# Reading a minibinder's interface, one round at a time

The target is a tetratricopeptide repeat protein from unclassified Rathayibacter, and the sequence shown may be a single domain of it. Repeats of this family fold into pairs of helices and often serve as docking surfaces for other proteins. The binder is an 83-residue minibinder. All structures and binding outcomes here are computed, not measured in a laboratory.

Target sequence: MAEFSAPVENVDAASAAVLIRRGVALRELGVIEGALEAFDRVVRPTVTSARPVELRAEALLERASTLLSDGRTAPARRDLERVLSRNPDSAAAHELLAVTGR

Starting binder sequence: MSDDERDELLNLLNDIEVILKKSGRSPRDIRKVRKLVVSVKKREVSDEDVRLMQELVDEERRLGPDPDDLDTFKDAYEILRSR

The target's site has two parts. One is a helical face rich in positive charge, with Arg56, Arg78, Arg82 and Arg86, plus Pro75 and the acidic Asp40. The other is a loop running from Arg44 through Pro45, Thr46, Val47 and Thr48 to Ser49, with Arg51 just beyond.

The starting binder meets this site with its helix 1 and helix 4. On helix 1, binder Glu8 pairs with target Arg78, Asp15 pairs with Arg44, and Ile19 rests on Pro45. On helix 4, binder Asp68, Asp69, Asp71 and Asp75 face target arginines. Each round tests swaps on the current lead, which at first is this starting design.

## Round 1: Ile19 to Ser, Glu78 to Asp

Q: What happens when Ile19 to Ser, on binder helix 1, is combined with Glu78 to Asp, on helix 4? Ile19 sits against target Pro45, while Glu78 only grazes target Arg78.

A: The pair ranks lower than the current lead, which stays in place. The model settles on no trustworthy bound arrangement, so there are no new contacts to read. A likely factor is that serine, small and polar, is a poor substitute for isoleucine against a proline.

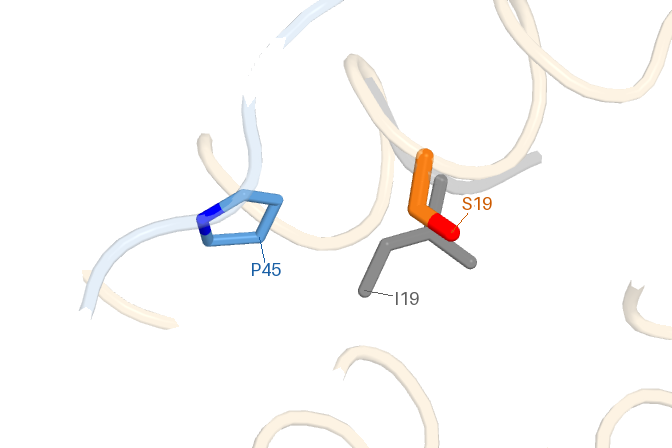
Ile19 to Ser on the binder, with target Pro45; old side chain gray, new one orange, target blue. Dashes in these pictures mark polar contacts in a single prediction; the text follows the consensus of the predictions, so the two can differ.

## Round 2: Asn11 to Lys, Lys22 to Arg

Q: How does the binder respond to Asn11 to Lys and Lys22 to Arg, both on helix 1? Asn11 has only slight contact with target Arg44, and Lys22 sits near target Arg51, a like charge.

A: This version outperforms the current lead in silico and replaces it. Lys11 now forms a salt bridge with target Asp40 and lies against Phe4 and Arg44. The Arg22 side chain hydrogen-bonds to the backbone of target Thr46 and Thr48 and covers Val47, Thr48 and Ser49, though it is still close to Arg51. The new charge pair and loop contacts probably both help, but the round cannot separate them.

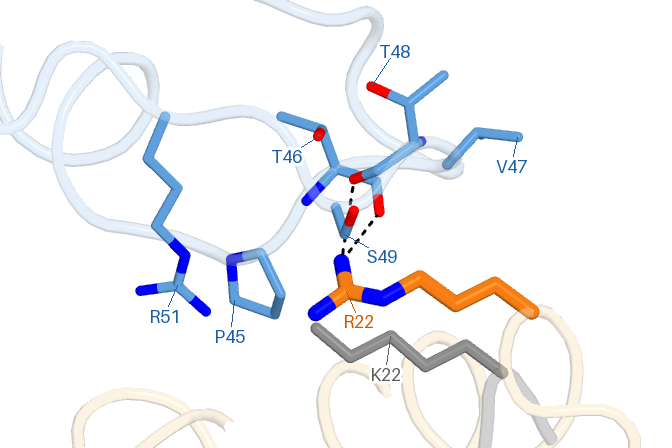
Lys22 to Arg on the binder, beside target loop residues Pro45 to Ser49 and Arg51.

## Round 3: Asn14 to Glu, Val18 to Leu

Q: What do Asn14 to Glu and Val18 to Leu do, again on helix 1? Asn14 lightly brushes target Phe4, Ser5, Ala6 and Arg44, and Val18 sits on target Pro7.

A: The double swap is computed to be favorable and becomes the current lead. Glu14 forms a salt bridge with target Arg44, and Leu18 now covers Pro45, Thr46 and Val47. Opposite charge at one position and a larger nonpolar side chain at the other plausibly suit this area, with the credit shared.

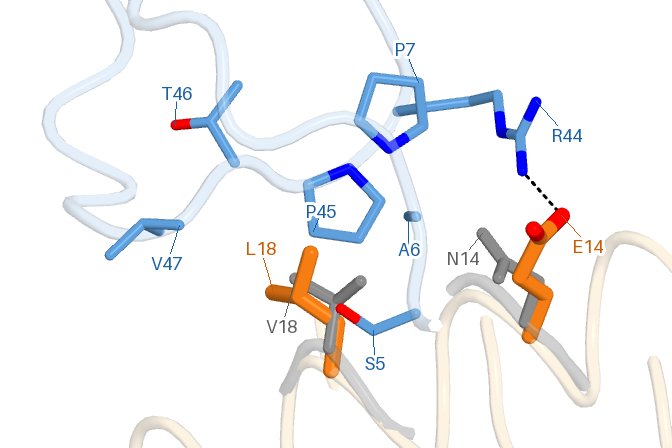
Val18 to Leu and Asn14 to Glu on the binder, with target Arg44, Pro45, Thr46 and Val47.

## Round 4: Lys11 to Leu, Arg22 to Tyr

Q: Can helix 1 take Lys11 to Leu together with Arg22 to Tyr? Lys11 holds a salt bridge with target Asp40, while Arg22 hydrogen-bonds to the backbone of Thr46 and rests on Ser49.

A: The result ranks far lower, and the current lead is kept. No reliable pose emerges, so the contacts of the new residues are unknown. Leucine cannot pair with Asp40, and that lost charge may be part of the problem.

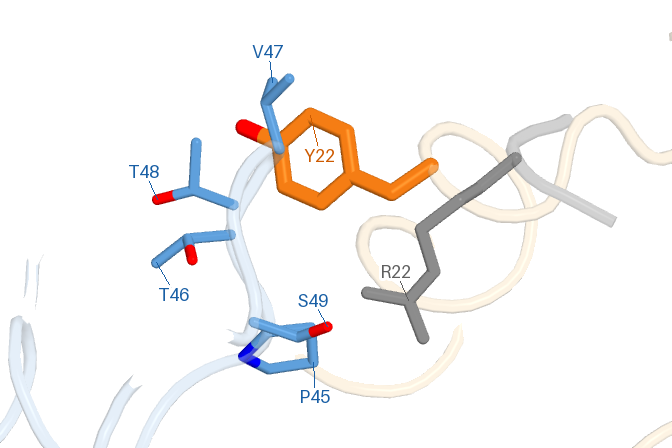
Arg22 to Tyr on the binder, near target loop residues Pro45 to Ser49.

## Round 5: Glu14 to Leu, Ile19 to Arg

Q: What if charge and grease trade places on helix 1, with Glu14 to Leu and Ile19 to Arg? Glu14 pairs with target Arg44, and Ile19 sits against Pro45.

A: In silico this underperforms the current lead by a wide margin, so the lead stands. Again the model offers no dependable arrangement. The swap removes a negative charge facing Arg44 and adds a positive one nearby, which likely makes the local charges less compatible.

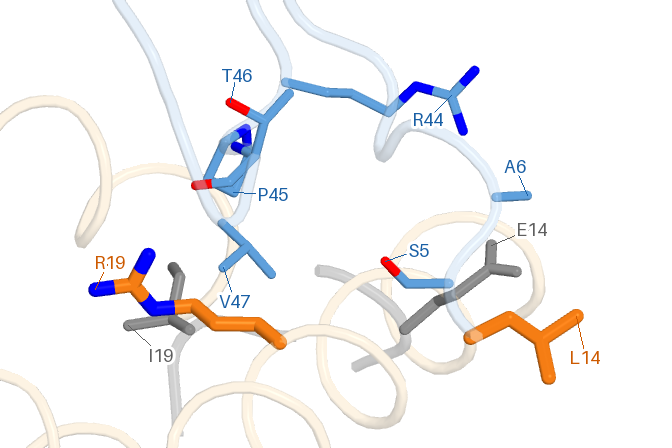
Glu14 to Leu and Ile19 to Arg on the binder, with target Arg44 and Pro45.

## Round 6: Leu18 to Asn, Arg34 to Phe

Q: How much depends on Leu18, which covers target Pro45, Thr46 and Val47 from helix 1? This round makes Leu18 to Asn along with Arg34 to Phe, on helix 2, where the arginine has no lasting contact with the target.

A: The pair is computed to be strongly unfavorable, and the current lead remains. Asn18 only skims Pro45 and Thr46, and Phe34 touches nothing steadily. The backbone of binder Lys11 gains a hydrogen bond to Arg44. The likeliest reason is that asparagine, smaller and polar, covers the loop poorly.

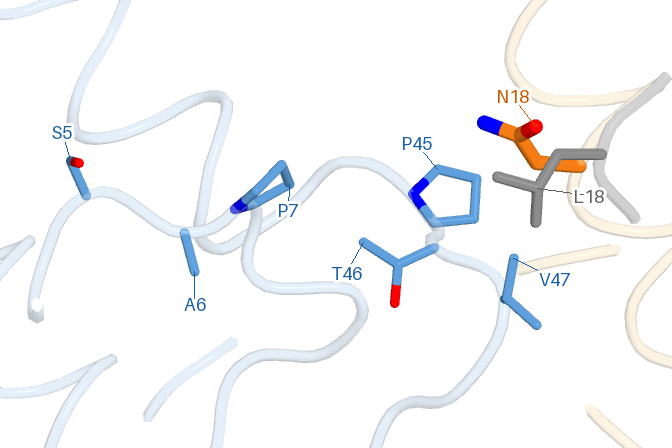
Leu18 to Asn on the binder, with target Pro45, Thr46 and Val47.

## Round 7: Lys11 to Arg, Leu18 to Lys

Q: Is any positive side chain enough at position 11? Here Lys11 to Arg, at the residue pairing with target Asp40, joins Leu18 to Lys, at the residue covering Pro45, Thr46 and Val47.

A: This design ranks far lower than the current lead, which is retained. Arg11 loses Asp40 and ends up near target Arg72, while Lys18 sits near Arg44. On helix 4, Pro67 and Asp71 both lose their bonds to Arg86. Two positive side chains placed near target arginines probably count against it.

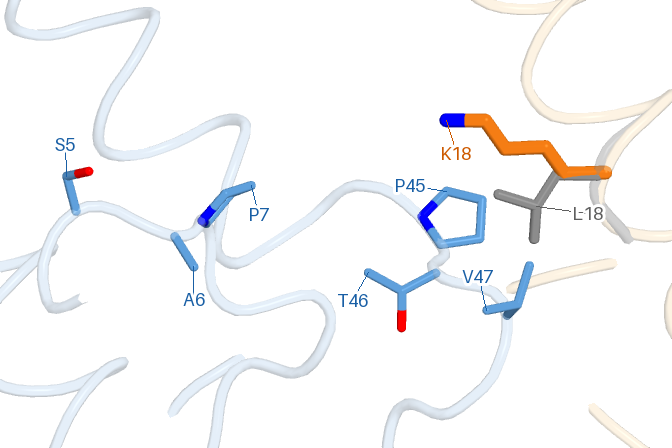
Leu18 to Lys on the binder, with target Pro45, Thr46 and Val47.

## Round 8: Glu14 to Arg, Asp68 to Asn

Q: What follows from changing two acids at once, Glu14 to Arg on helix 1 and Asp68 to Asn on helix 4? Glu14 pairs with target Arg44; Asp68 pairs with Arg56 and Arg86.

A: The outcome is far worse in rank, with no change of lead. The whole pose shifts. Arg14 finds no steady partner, and the Asn68 side chain hydrogen-bonds to the backbone of Arg51 while resting on Val53 and Arg56. Binder Asp4 and Glu8 pick up salt bridges to Arg78 and Arg82, but several helix 4 contacts disappear. Losing two negative charges against an arginine-rich surface is the probable cause.

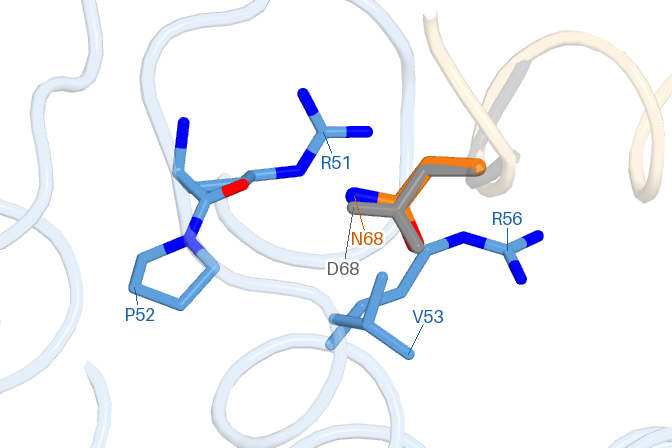
Asp68 to Asn, with the old binder laid onto the new pose, near target Arg51, Val53 and Arg56.

## Round 9: Glu17 to Trp, Thr72 to Glu

Q: Do lightly used positions have something to offer? Glu17 to Trp alters a helix 1 residue without steady target contact, and Thr72 to Glu alters a helix 4 residue that just grazes target Arg82.

A: The two designs are computed to be about equal, so the current lead keeps its place. Trp17 lies on target Phe4, and Glu72 forms salt bridges with Arg51, Arg56 and Arg82. Binder Pro67 no longer rests on Arg86. The contacts do not explain why such visible gains leave the ranking level.

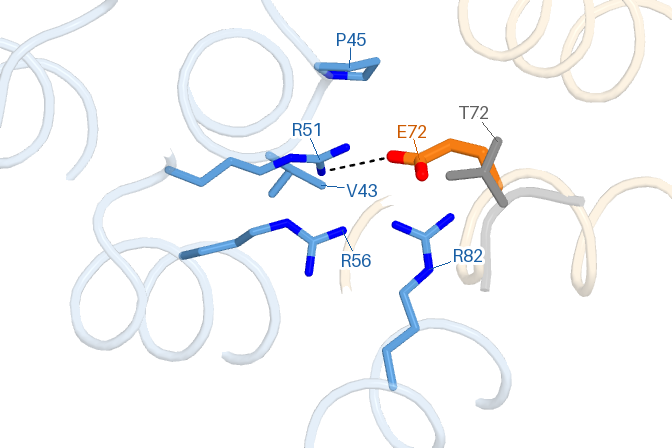
Thr72 to Glu on the binder, with target Arg51, Arg56 and Arg82.

## Round 10: Arg34 to Glu, Ile79 to Leu

Q: Does the shape of a greasy side chain matter at position 79 on helix 4, where isoleucine rests on target Arg78? Ile79 to Leu is tried with Arg34 to Glu, on helix 2 and away from steady contact.

A: The combination ranks lower, leaving the current lead unchanged. Leu79 still rests on Arg78, Glu34 still touches nothing lasting, and binder Leu18 adds contact with Pro7. Nothing in these contacts accounts for the drop.

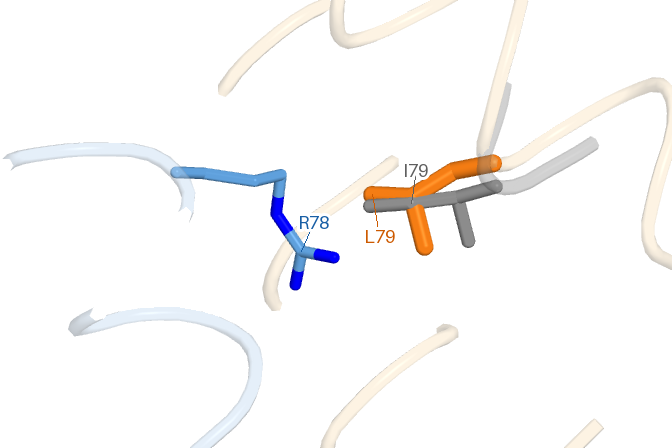
Ile79 to Leu on the binder, with target Arg78.

## Round 11: Glu8 to Val, Leu12 to Ile

Q: Can helix 1 manage with Glu8 to Val and Leu12 to Ile? Glu8 forms a salt bridge with target Arg78, and Leu12 lightly touches Arg82.

A: The new version underperforms in silico, and heavily; the current lead holds. Val8 only brushes Arg72 and Arg78, and Ile12 has no steady contact. The bonds from Pro67 and Asp71 to Arg86 also vanish. Valine has no charge to offer Arg78, a likely contributor.

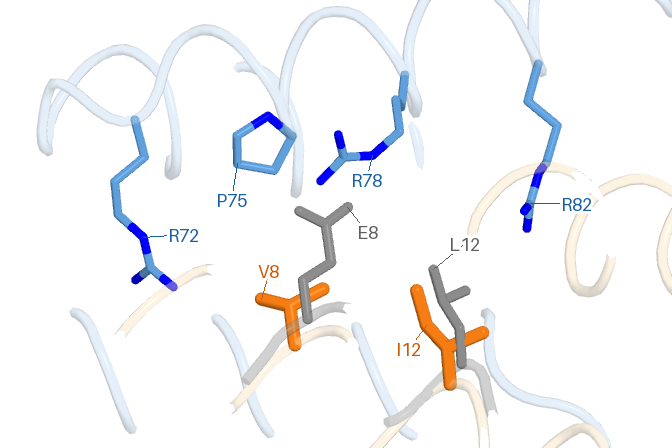
Glu8 to Val and Leu12 to Ile on the binder, with target Arg72, Pro75, Arg78 and Arg82.

## Round 12: Glu8 to Tyr, Thr72 to Glu

Q: Might an aromatic ring replace the acid that pairs with target Arg78? Glu8 to Tyr on helix 1 is joined by Thr72 to Glu on helix 4, where threonine grazes Arg82.

A: This one is computed to be unfavorable against the current lead, which stays. Tyr8 makes only light contact with Arg63, Arg78, Asp79 and Arg82. Glu72 does pair with Arg82, and binder Glu5 picks up Arg78. Tyrosine's lack of negative charge may outweigh those gains.

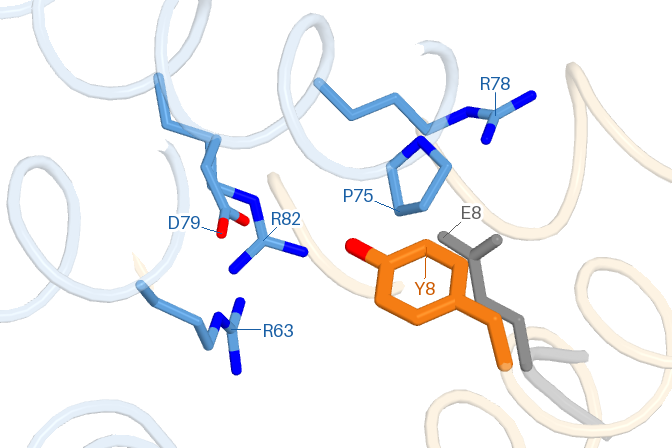
Glu8 to Tyr on the binder, with target Arg63, Arg78, Asp79 and Arg82.

## Round 13: Leu18 to Thr, Arg22 to Ser

Q: What if both loop-facing residues of helix 1 shrink, through Leu18 to Thr and Arg22 to Ser? Leu18 covers target Pro45, Thr46 and Val47; Arg22 hydrogen-bonds to the backbone of Thr46 and rests on Ser49.

A: The smaller pair ranks far lower, and the current lead carries on. Thr18 still reaches the same three residues, but Ser22 touches only Val47. Asp71 and Thr72 gain hydrogen bonds to target Ser85 and Arg82, while Pro67 and Asp71 lose theirs to Arg86. Serine is probably too short to replace arginine's reach along the loop.

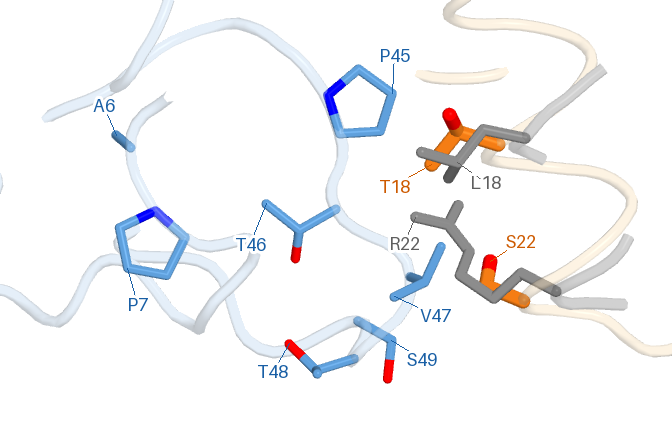
Leu18 to Thr and Arg22 to Ser on the binder, with target loop residues Pro45 to Ser49.

## Round 14: Lys11 to Glu, Asp66 to Glu

Q: Would an acid at position 11 find a use among the arginines? Lys11 to Glu replaces the partner of target Asp40, and Asp66 to Glu changes a loop residue just before helix 4 that pairs with Arg51.

A: It ranks lower, so the current lead is kept. Glu11 does form a salt bridge with Arg44, yet it sits close to Asp40, and Glu66 loses steady contact altogether. Placing two negative charges near each other at position 11 likely offsets the new pairing.

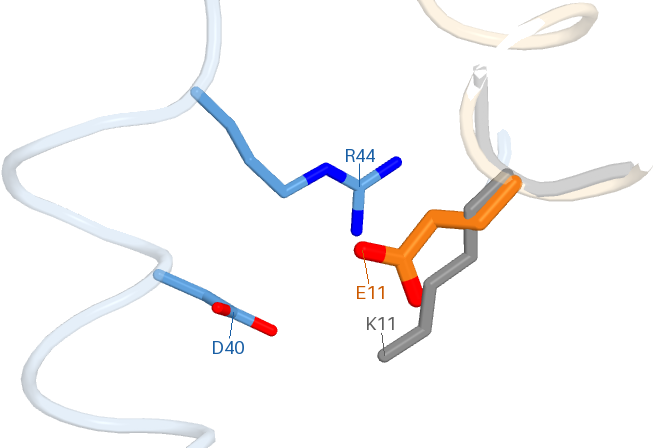
Lys11 to Glu on the binder, with target Asp40 and Arg44.

## Round 15: Glu14 to Ala, Leu18 to Val

Q: How does trimming helix 1 play out, with Glu14 to Ala and Leu18 to Val? Glu14 pairs with target Arg44, and Leu18 covers Pro45, Thr46 and Val47.

A: The trimmed design underperforms the current lead in silico, and no swap is adopted. Ala14 barely meets Phe4 and Arg44, and Val18 keeps Pro45 and Thr46 but not Val47. The hydrogen bond from Pro67's backbone to Arg86 is gone too. Less charge and less nonpolar surface are the plausible reasons, taken together.

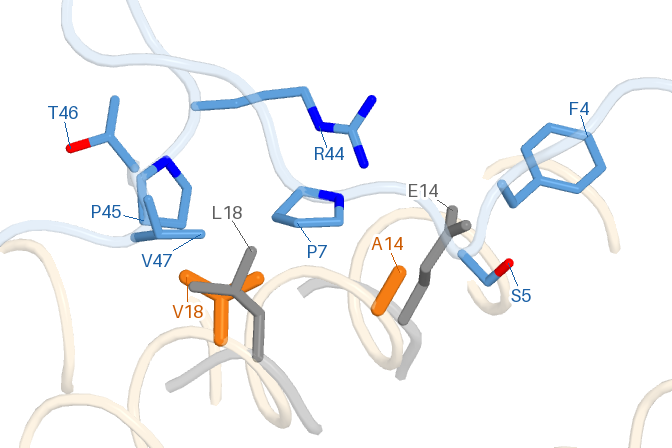
Leu18 to Val and Glu14 to Ala on the binder, with target Arg44, Pro45, Thr46 and Val47.

## Round 16: Glu8 to Phe, Glu17 to Leu

Q: Is contact with target Arg78 enough, even without a charge? Glu8 to Phe removes the acid that pairs with it, while Glu17 to Leu alters a helix 1 residue with no steady contact.

A: The answer is computed to be strongly unfavorable, and the current lead remains. Phe8 does rest on Arg78, but Asp75 and Ile79 on helix 4 lose their own contact with that arginine, and Leu17 touches nothing steadily. A neutral ring seems a weak exchange for a negative charge here.

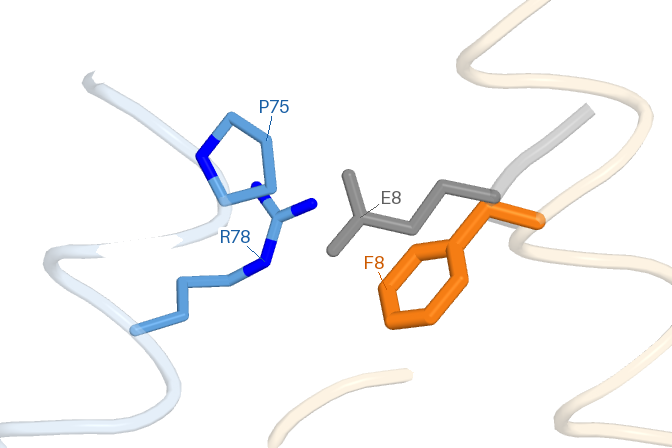
Glu8 to Phe on the binder, with target Pro75 and Arg78.

## Round 17: Lys11 to Gln, Asp68 to Tyr

Q: What becomes of two salt-bridging positions when both turn neutral? Lys11 to Gln affects the helix 1 partner of target Asp40, and Asp68 to Tyr the helix 4 partner of Arg56 and Arg86.

A: Both changes together rank far lower, and the current lead stands. Gln11 rests on Arg44, and Tyr68 on Val53 and Arg56, but the salt bridges are missing. The lost charge pairs are the simplest explanation.

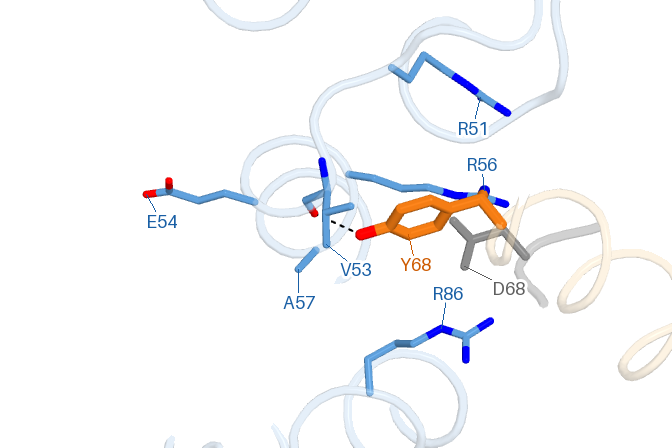
Asp68 to Tyr on the binder, with target Arg51, Val53, Arg56 and Arg86.

## Round 18: Glu8 to Leu, Asp68 to Phe

Q: Could greasy side chains serve at both ends of the helical face? Glu8 to Leu replaces the helix 1 partner of target Arg78, and Asp68 to Phe the helix 4 partner of Arg56 and Arg86.

A: In silico the pair falls far short of the current lead, which is unchanged. No believable pose comes out, so no replacement contacts can be described. Removing two acids from an arginine-rich surface probably hurts.

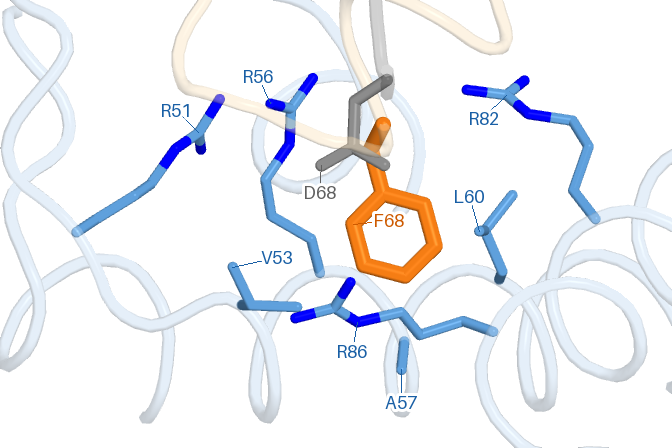
Asp68 to Phe on the binder, with target Arg56, Arg82 and Arg86.

## Round 19: Leu12 to Tyr, Thr72 to Asp

Q: What do Leu12 to Tyr, on helix 1, and Thr72 to Asp, on helix 4, bring? Both original residues do little more than graze target Arg82.

A: The double swap ranks higher and becomes the current lead. Tyr12 hydrogen-bonds to Arg78, and Asp72 forms a salt bridge with Arg82. Glu8 now also rests on Pro75 and Asp71 pairs with Arg56, although Pro67 no longer lies against Arg86. Polar and acidic groups facing arginines likely help, but neither swap can claim the result alone.

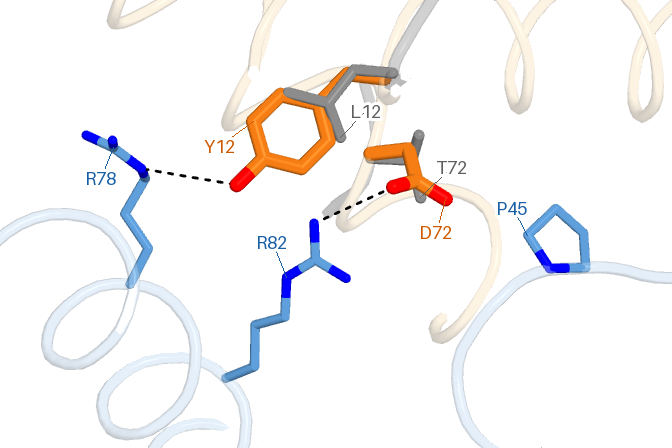
Thr72 to Asp and Leu12 to Tyr on the binder, with target Arg78 and Arg82.

## The finished design

The last lead is the overall best, and it is predicted to rank far above the starting design. It carries six swaps: Asn11 to Lys, Leu12 to Tyr, Asn14 to Glu, Val18 to Leu, Lys22 to Arg and Thr72 to Asp.

Final binder sequence: MSDDERDELLKYLEDIELILKRSGRSPRDIRKVRKLVVSVKKREVSDEDVRLMQELVDEERRLGPDPDDLDDFKDAYEILRSR

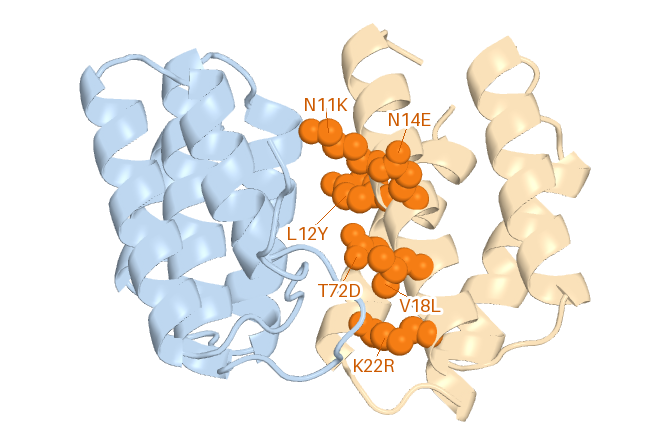
The whole complex, target pale blue and binder pale orange, with the swapped side chains as orange spheres.

## What this target wants from a binder

The predictions favor negative charge against the helical arginines. At binder position 8, glutamate facing Arg78 ranks above valine, tyrosine, phenylalanine and leucine. At position 68, aspartate facing Arg56 and Arg86 ranks above asparagine, tyrosine and phenylalanine. Position 72 appears to suit aspartate beside Arg82, but it rose together with Tyr12; glutamate there formed similar bridges without a gain in rank.

Around the loop, the needs differ by position. Position 14 favors glutamate for Arg44, over leucine, arginine and alanine. Position 18 favors leucine, over asparagine, lysine, threonine and valine, and position 19 favors isoleucine against Pro45, over serine and arginine. Position 22 favors arginine, which can reach the loop's backbone, over tyrosine and serine. Position 11 is the exception to the acidic pattern: lysine pairs with Asp40, and leucine, arginine, glutamine and glutamate all rank lower.

What to avoid, then, is neutralizing the acids that face arginines, adding positive charge beside Arg44, or putting polar or undersized side chains on the Pro45 to Val47 stretch. Contact alone is a poor guide, since several swaps kept or gained contacts without ranking higher. Every round changed two residues, so these single-position lessons are inferences from repeated patterns, firmest where several different replacements all ranked lower.